The target was a secreted protein from Nonomuraea, with this sequence: MIRSSNGAARVGSLRRVLATAANSALLAAVAATVTSTPVSAASASAACTWRTVETRNFASNNAWLKLKVNGCGKVYMQAWWPPNKKFKCSIYSESGQKLNSFTVNANGCTSNEISVGSKKVYAHVWVTDLYTGKFLATANTSFYRAD

The starting antibody Fv had a heavy chain (HC) and a light chain (LC), each numbered sequentially: VH: QVQLQESGPGLVAPSQSLSITCTVSGFSLTSSIINWVRQPPGKGLEWLGMIENNGLKIYNSALKSRLSISKDNSKSQVFLKMNSLHTDDTARYYCARLESNSMEYWGQGTTVTVSS VL: DIVLTQSPASLSASVGETVTITCRASGNLYDYLAWYQQKQGKSPQLLVYYVGRLADGVPSRFSGSGSGTQYSLKINSLQPDDFGSYYCQHFDDPLTFGGGTKLEIK

The two are predicted to dock like this:
Amino acid sequence: MIRSSNGAARVGSLRRVLATAANSALLAAVAATVTSTPVSAASASAACTWRTVETRNFASNNAWLKLKVNGCGKVYMQAWWPPNKKFKCSIYSESGQKLNSFTVNANGCTSNEISVGSKKVYAHVWVTDLYTGKFLATANTSFYRAD
Amino acid sequence: QVQLQESGPGLVAPSQSLSITCTVSGFSLTSSIINWVRQPPGKGLEWLGMIENNGLKIYNSALKSRLSISKDNSKSQVFLKMNSLHTDDTARYYCARLESNSMEYWGQGTTVTVSS
Amino acid sequence: DIVLTQSPASLSASVGETVTITCRASGNLYDYLAWYQQKQGKSPQLLVYYVGRLADGVPSRFSGSGSGTQYSLKINSLQPDDFGSYYCQHFDDPLTFGGGTKLEIK
């Protein structure tokens, strides 16, 4: 699930006060009807926009790994390879520190969002056949900042 | 036929560096994951680190500051370097190929003694 | 980091006996558990991977079992060739070995 941090709902139909189309007619309507442009509210939940900084296809393009950042120092990762596999999914700093790691038996994985500040990070996935225990593939992204 | 063979210096002085080469045959390093494991005399197995098929390196966190793993795919060689040796680094050193989330193929190991 | 605790640390047994070695983990291993045999002076050899799957060439008198944090290796009808050390291993980053179990002839 992607957080939606794009702006508050717009104040729709709030319009600049425009004089009638004739133009030369009086714009002396003095009391504003509300002369406001639609505005996005600046709020404590500043607009941080999630985007995918890398999609890494692997396993002969049958699988993918994504790293997502919000521009405000948060990241998460996803991977996908149906049907059911064992996924070991991780986010590391550039220095190799494990920042998040988890294992799931599913068609893919989605990590929690984590705060990484200004660190460069990468996503890593290790995929095992859920039933045979065979290693299938591993992949990782390049390094990215989230801020 | 999968084979791994370690080659090391035998005897090394404390504070010096250790370099061990793992030469592989019967498979390509571009599709394989190679691990380093050591075993001090009379003691258990200790994992040191791995190098993945694409060159990503993962190290034992307790030893990370002293370890470097690298490879040359064209020469079928994987290298272990360990700095600032202590007598506790005396061990038999193995390289092994990972499959099935475990090490199915091991080298014979090479003994390194760290002694003044 | 996961800690693997093997028990017993050493064990004496006679040919023909059945023995069980245990590996307890400090957290869920998600079936990433393998067993190795090491004979004196030799490299380790994989016996069992993914909890209970036998490696190629391993006789069926070896069996692995367990789930979660508790795992076992059972050796039925011990043969002279079975004496040596046994290690459990969990795959994670880092990869982790248990402390070992030495199986000696009585």
């Amino acid at each position: 699930m992607i957080r939606s941090s794009n702006g508050a709902a717009r104040v729709g139909s709030l319009r600049r006060v425009l004089a009638t189309a004739a133009n030369s007619a009086l714009l002396a309507a003095v009391a504003a009807t509300v002369t406001s442009t639609p505005v996005s509210a600046a709020s404590a939940s500043a607009a941080c926009t999630w985007r995918t900084v890398e999609t890494r296809n692997f396993a002969s393009n049958n699988a993918w790994l994504k790293l997502k950042v919000n521009g405000c120092g948060k990241v998460y990762m996803q991977a996908w390879w149906p049907p059911n596999k064992k996924f070991k999914c991780s986010i590391y700093s550039e220095s190799g520190q494990k920042l998040n790691s988890f294992t799931v038996n599913a068609n893919g994985c989605t990590s929690n969002e984590i705060s990484v500040g200004s660190k460069k990070v990468y996503a890593h996935v290790w995929v095992t056949d859920l039933y045979t225990g065979k290693f299938l593939a591993t992949a990782n992204t390049s390094f990215y900042r989230a801020d | 036929q999968v084979q791994l063979q370690e080659s090391g210096p035998g005897l090394v002085a404390p504070s010096q560096s250790l370099s061990i080469t793992c030469t592989v045959s019967g498979f390509s390093l571009t599709s394989s994951i190679i691990n380093w494991v050591r075993q001090p005399p009379g003691k258990g197995l200790e994992w040191l680190g791995m190098i993945e098929n694409n060159g990503l390196k993962i190290y034992n966190s307790a030893l990370k500051s002293r370890l470097s793993i690298s490879k040359d795919n064209s020469k079928s060689q994987v290298f272990l370097k360990m700095n600032s040796l202590h007598t506790d680094d005396t061990a038999r050193y193995y390289c092994a190929r990972l499959e099935s989330n475990s090490m199915e193929y091991w080298g014979q190991g090479t003994t390194v003694t760290v002694s003044s | 980091d996961i800690v693997l605790t093997q028990s017993p640390a050493s064990l004496s047994a006679s040919v023909g006996e059945t023995v069980t070695i245990t590996c307890r983990a400090s957290g869920n291993l998600y079936d990433y558990l393998a067993w190795y045999q090491q004979k004196q002076g030799k490299s380790p050899q994989l016996l069992v991977y993914y909890v209970g799957r036998l490696a190629d060439g391993v006789p069926s008198r070896f069996s692995g079992s367990g789930s979660g944090t508790q795992y076992s290796l059972k050796i039925n009808s011990l043969q002279p060739d079975d004496f040596g050390s046994y290690y459990c291993q969990h795959f994670d980053d880092p990869l982790t070995f248990g402390g070992g179990t030495k199986l000696e002839i009585k």

All structures and binding effects here were predicted rather than measured, and experiments might show something different.

Round 1 put serine in place of LC Arg53 and leucine in place of LC Asp92. The arginine had hydrogen-bonded to the backbone of target Tyr131 and Thr132, and the aspartate had formed salt bridges with target Lys88 and Lys98. Predicted affinity fell sharply, and the starting design remained the running best. The variant could not be placed reliably on the target. Losing polar contacts at two sites was a plausible cause, but neither edit could be blamed alone.

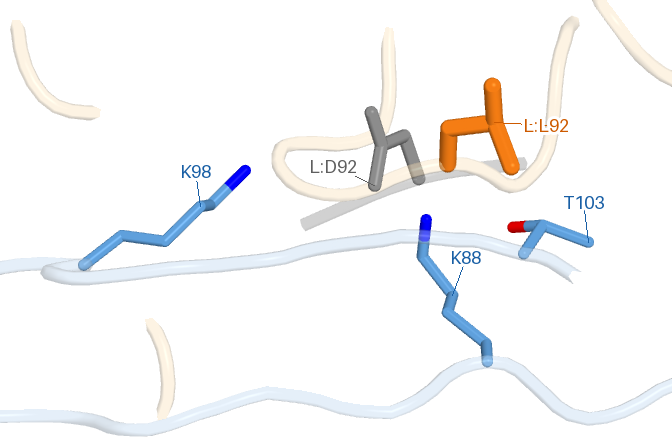
Leucine in place of LC Asp92, overlaid on the earlier pose near target Lys88, Lys98 and Thr103, with the old side chain gray, the new one orange and target residues blue. In every panel, a dashed line is a polar contact in that particular model; the description keeps to bonds found in a majority of the models.

Round 2 tried isoleucine in place of LC Phe91, which had rested against target Lys88 and Trp126. This was predicted to be strongly deleterious and was not kept. No dependable binding geometry emerged. A flat ring probably fitted against the tryptophan and the lysine's hydrocarbon stem better than a shorter, branched side chain could.

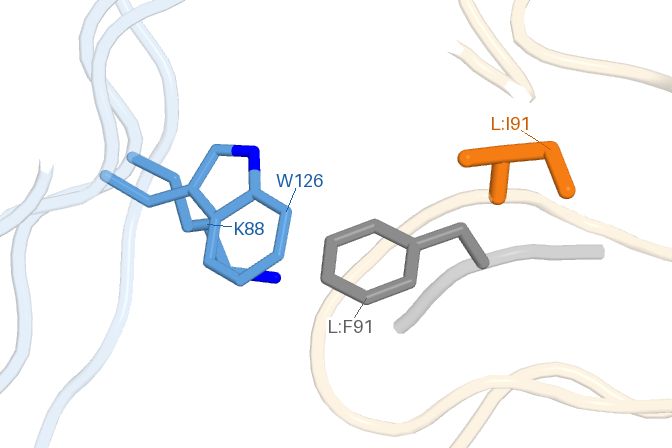
Isoleucine in place of LC Phe91, beside target Lys88 and Trp126.

Round 3 combined histidine in place of HC Asn53, isoleucine in place of HC Leu98 and aspartate in place of LC Tyr30. The asparagine had grazed target Thr138, and the leucine had lain against target Trp126. The tyrosine had touched target Thr103 while its backbone hydrogen-bonded to target Lys86. Predicted affinity rose, and all three edits entered the running best.

The histidine now sat against target Thr138, and the other two positions kept their contacts. Elsewhere, HC Asn101 gained contact with target Phe135, HC Glu52 lost its hydrogen bond to target Thr138, and HC Glu52 and Leu56 stopped packing against target His124. Closer packing by the histidine, or a negative charge near target Lys86, may have helped.

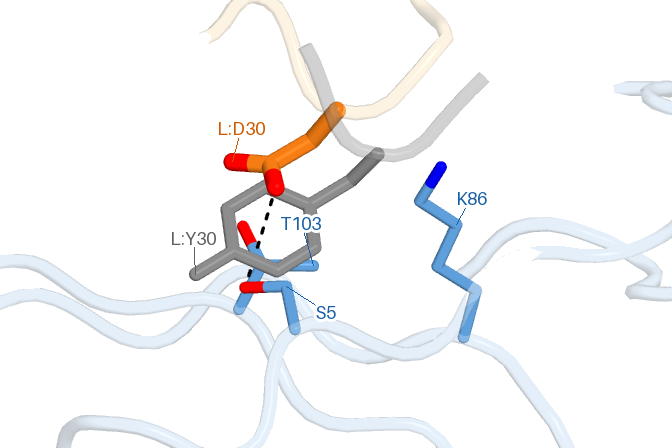
Aspartate in place of LC Tyr30, with target Ser5, Lys86 and Thr103.

Round 4 put asparagine in place of LC Tyr32, which had leaned on target Lys86 and hydrogen-bonded to target Thr128. Predicted affinity fell steeply, so the tyrosine stayed. The bound arrangement was uncertain, but asparagine was probably too small to cover the lysine as the ring had.

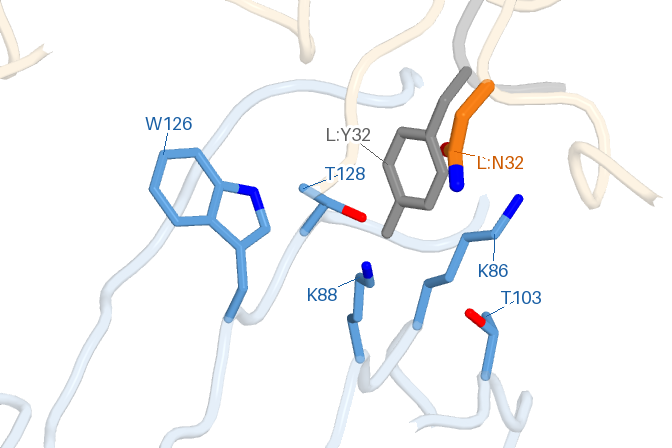
Asparagine in place of LC Tyr32, near target Lys86, Trp126 and Thr128.

Round 5 brought isoleucine in place of HC Asn54, tyrosine in place of LC Asp30 and asparagine in place of LC Asp31. HC Asn54 had hydrogen-bonded to target Asn140, LC Asp30 had contacted target Lys86 and Thr103, and LC Asp31 had touched target Arg3. The set was predicted to be highly deleterious and was discarded. It yielded no trustworthy complex. Removing two negative charges near basic target residues could have hurt, as could losing the hydrogen bond.

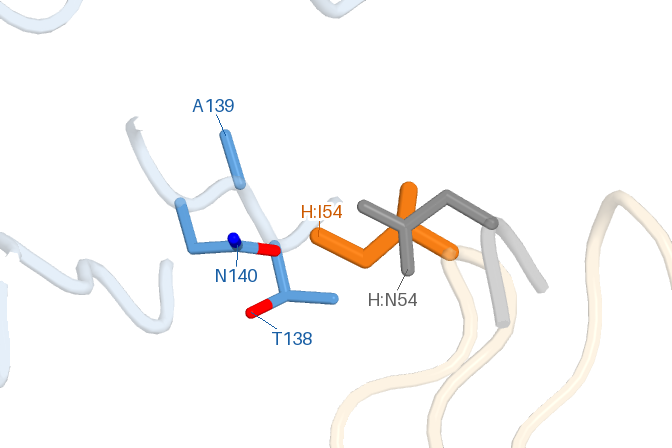
Isoleucine in place of HC Asn54, beside target Thr138, Ala139 and Asn140.

Round 6 tested valine in place of HC Leu56, leucine in place of LC Asp31 and asparagine in place of LC Arg53. On the target, the old leucine had touched Tyr122 and Asn140, the aspartate had met Arg3, and the arginine had hydrogen-bonded to the backbone of Tyr131. Predicted affinity fell far below that of the running best, which stood. The new contacts could not be established. Shorter side chains at HC 56 and LC 53 may have failed to reach their partners.

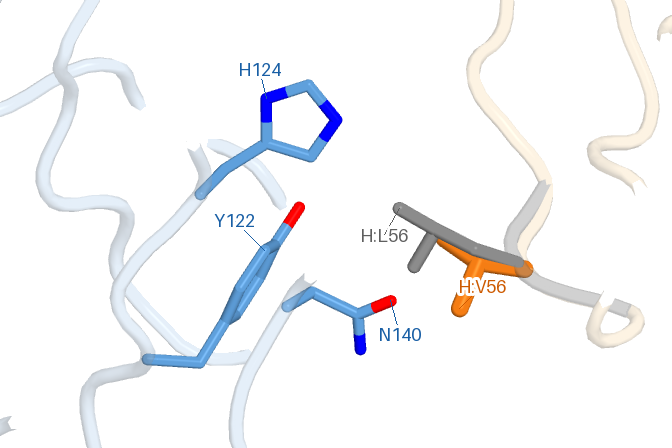
Valine in place of HC Leu56, overlaid on the earlier pose with target Tyr122, His124 and Asn140.

Round 7 paired glutamate in place of LC Tyr50 with tyrosine in place of LC Phe91. LC Tyr50 had lain against target Lys86 and Gly133 and hydrogen-bonded to the backbone of target Leu130, while the phenylalanine had touched target Trp126. The pair was predicted to be strongly deleterious and was dropped. No convincing placement was found. A possible attraction to the lysine apparently did not make up for the lost ring, or else the added hydroxyl at LC 91 fitted poorly.

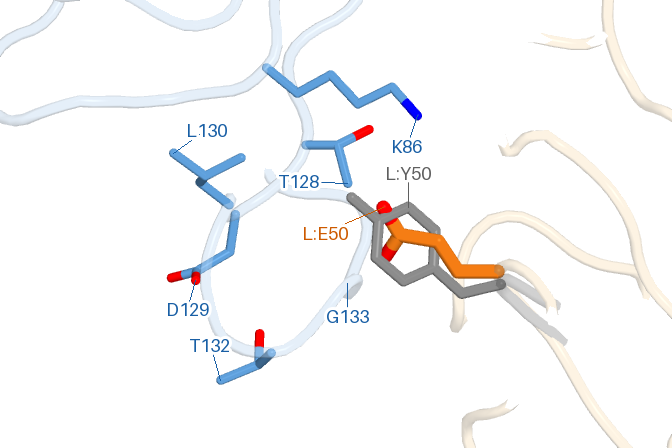
Glutamate in place of LC Tyr50, near target Lys86, Leu130 and Gly133.

Round 8 put arginine in place of HC Asn54, the hydrogen-bond partner of target Asn140. The edit was predicted to be neutral and was not carried forward. The hydrogen bond disappeared, and the new side chain lay near the like charge of the target's Arg56. These contacts did not explain the tolerance, though the result suggested that the bond was dispensable.

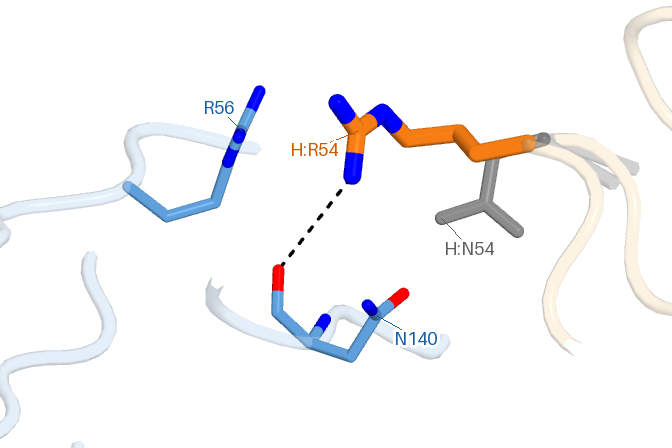
Arginine in place of HC Asn54, with target Arg56 and Asn140.

Round 9 tried tryptophan in place of HC Asn101. On the target, the asparagine had hydrogen-bonded to Trp126, Thr128 and the backbone of Gly133, and had touched Phe135. Predicted affinity fell sharply, leaving the running best unchanged. The variant had no reliable bound structure. A bulky indole probably could neither fit this site nor reproduce the small amide's hydrogen bonds.

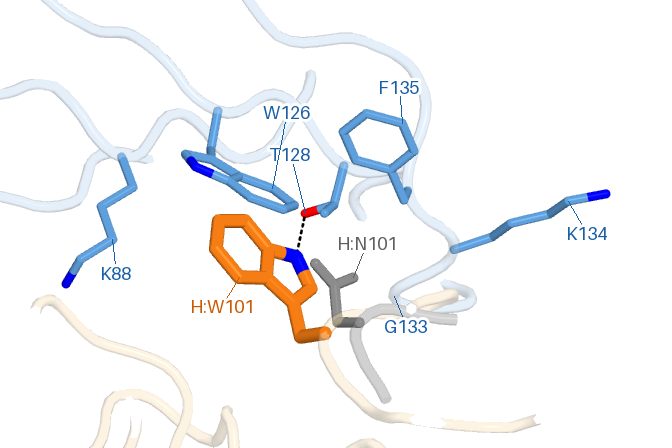
Tryptophan in place of HC Asn101, among target Trp126, Thr128, Gly133 and Phe135.

Round 10 put leucine back in place of HC Ile98, along with asparagine in place of LC Phe91. Both old residues had rested on target Trp126. The combination was predicted to be very deleterious and was set aside. Its contacts remained unresolved. Since the starting design had accommodated that leucine, losing the aromatic ring was the likelier cause, in line with round 2.

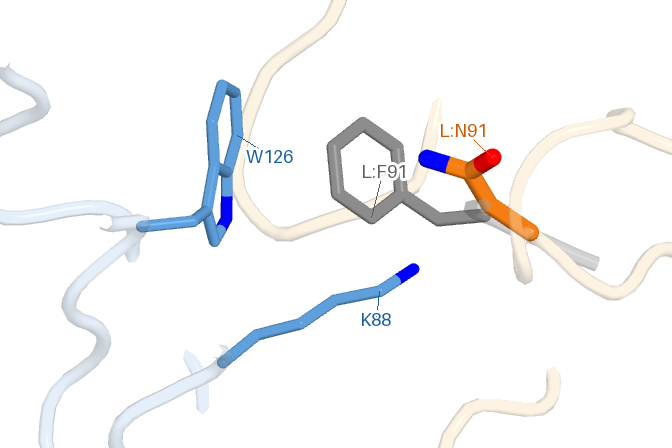
Asparagine in place of LC Phe91, beside target Lys88 and Trp126.

Round 11 introduced arginine in place of both HC Leu56 and LC Leu95. The former had touched target Tyr122 and Asn140, whereas the latter had made no lasting target contact. Predicted affinity rose, making this the running best. HC Arg56 hydrogen-bonded to target Tyr122 and His124 and lay against target His124 and Asn140. LC Arg95 only brushed target Trp126, against which HC Ile98 no longer packed. The long reach and polar tip of HC Arg56 offered a plausible explanation, although the edits were not tested separately.

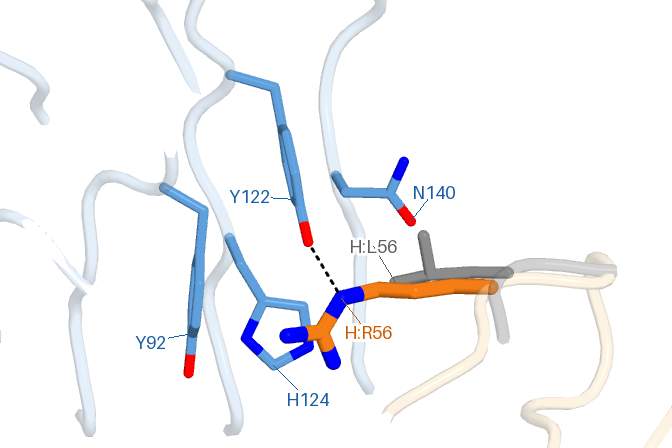
Arginine in place of HC Leu56, with target Tyr92, Tyr122, His124 and Asn140.

Round 12 combined isoleucine in place of HC Arg56, aspartate in place of HC Glu99 and glycine in place of LC Tyr50. On the target, the arginine had engaged Tyr122, His124 and Asn140, the glutamate had skimmed Phe135, and the tyrosine had contacted Lys86, Leu130 and Gly133. Predicted affinity fell a long way, and none of the edits was kept. The complex could not be modelled with confidence. Stripping hydrogen bonds from one patch and an aromatic ring from another probably removed too much support.

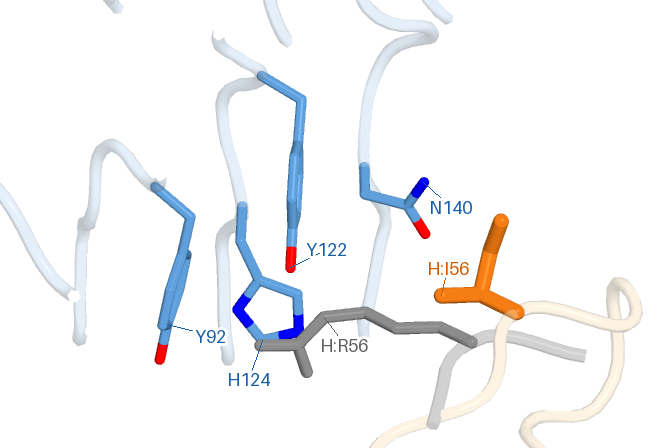
Isoleucine in place of HC Arg56, near target Tyr92, Tyr122, His124 and Asn140.

Round 13 tested phenylalanine in place of LC Tyr32 and asparagine in place of LC Asp92. The tyrosine had touched target Lys86 and hydrogen-bonded to target Thr128, and the aspartate had salt-bridged to target Lys88 and Lys98. Together the edits were predicted to be neutral, so the running best stood.

The phenylalanine lay against target Lys86 and Lys88, the asparagine made only glancing contact with target Lys88 and Lys98, and LC Asp93 lost its hydrogen bond to target Tyr92. Read alongside round 4, this suggested that the ring at LC 32 mattered more than its hydroxyl. The salt bridges also seemed dispensable, unless the new packing offset their loss.

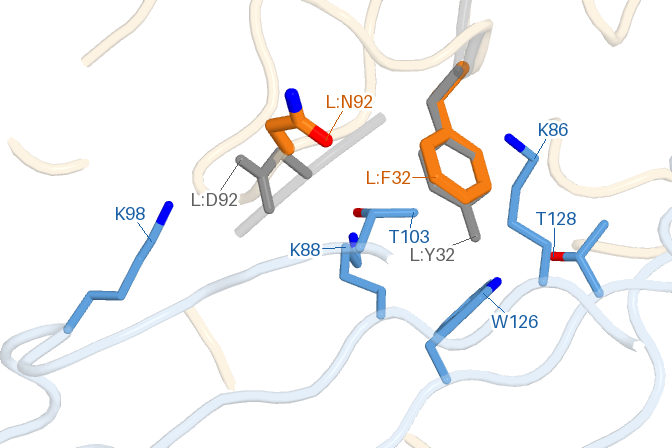
Phenylalanine in place of LC Tyr32 and asparagine in place of LC Asp92, with target Lys86, Lys88, Lys98 and Thr128.

Round 14 put leucine in place of HC Met103, which had made no persistent contact with the target. The edit was predicted to be beneficial and was kept. The leucine made no steady contact either. However, HC Arg56 now packed against target Tyr122, and LC Tyr50 traded its hydrogen bond to the backbone of target Leu130 for one to target Lys86, while gaining contact with target Thr128. The effect was probably indirect, perhaps through internal packing that adjusted the binding loops.

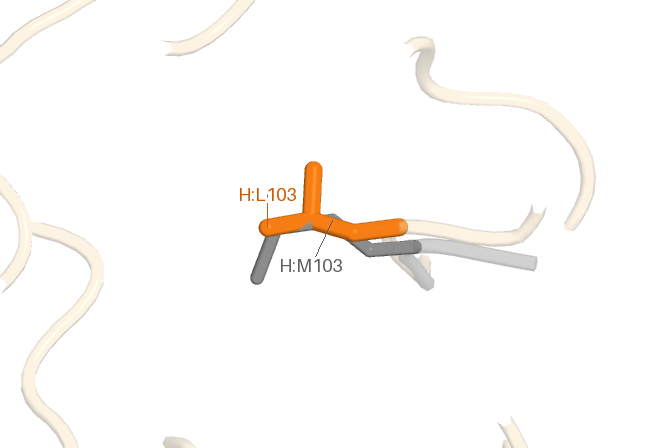
Leucine in place of HC Met103, with no target residue near enough to be drawn.

The best design overall carried the edits of rounds 3, 11 and 14, and its predicted affinity was far above that of the start: VH: QVQLQESGPGLVAPSQSLSITCTVSGFSLTSSIINWVRQPPGKGLEWLGMIEHNGRKIYNSALKSRLSISKDNSKSQVFLKMNSLHTDDTARYYCARIESNSLEYWGQGTTVTVSS VL: DIVLTQSPASLSASVGETVTITCRASGNLDDYLAWYQQKQGKSPQLLVYYVGRLADGVPSRFSGSGSGTQYSLKINSLQPDDFGSYYCQHFDDPRTFGGGTKLEIK

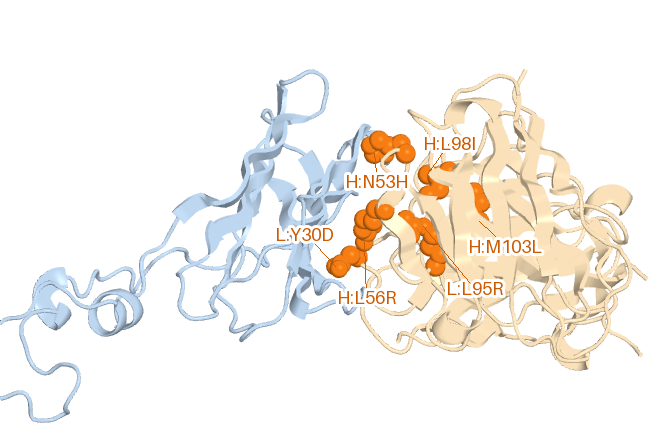
The whole final complex, with the target pale blue, the binder pale orange and side chains that differ from the start as orange spheres.

The predictions favored aromatic side chains against target Lys86, Lys88 and Trp126. The evidence was clearest for phenylalanine at LC 91 and a ring at LC 32, while LC Tyr50 was changed only alongside other residues. They also favored a small polar side chain, asparagine, at HC 101, where it hydrogen-bonded to target Trp126, Thr128 and Gly133.

Around this core, the favored design had arginine at HC 56 reaching target Tyr92, Tyr122 and His124, histidine at HC 53, isoleucine at HC 98, aspartate at LC 30 and arginine at LC 95, all supported only in combination. Leucine at HC 103 raised predicted affinity by itself, without steady target contact. HC 54 tolerated arginine, and LC 92 tolerated asparagine when paired with LC Phe32. The predictions argued against removing the aromatic rings, crowding HC 101 with tryptophan and, less certainly, shortening LC Arg53 or replacing LC Asp31.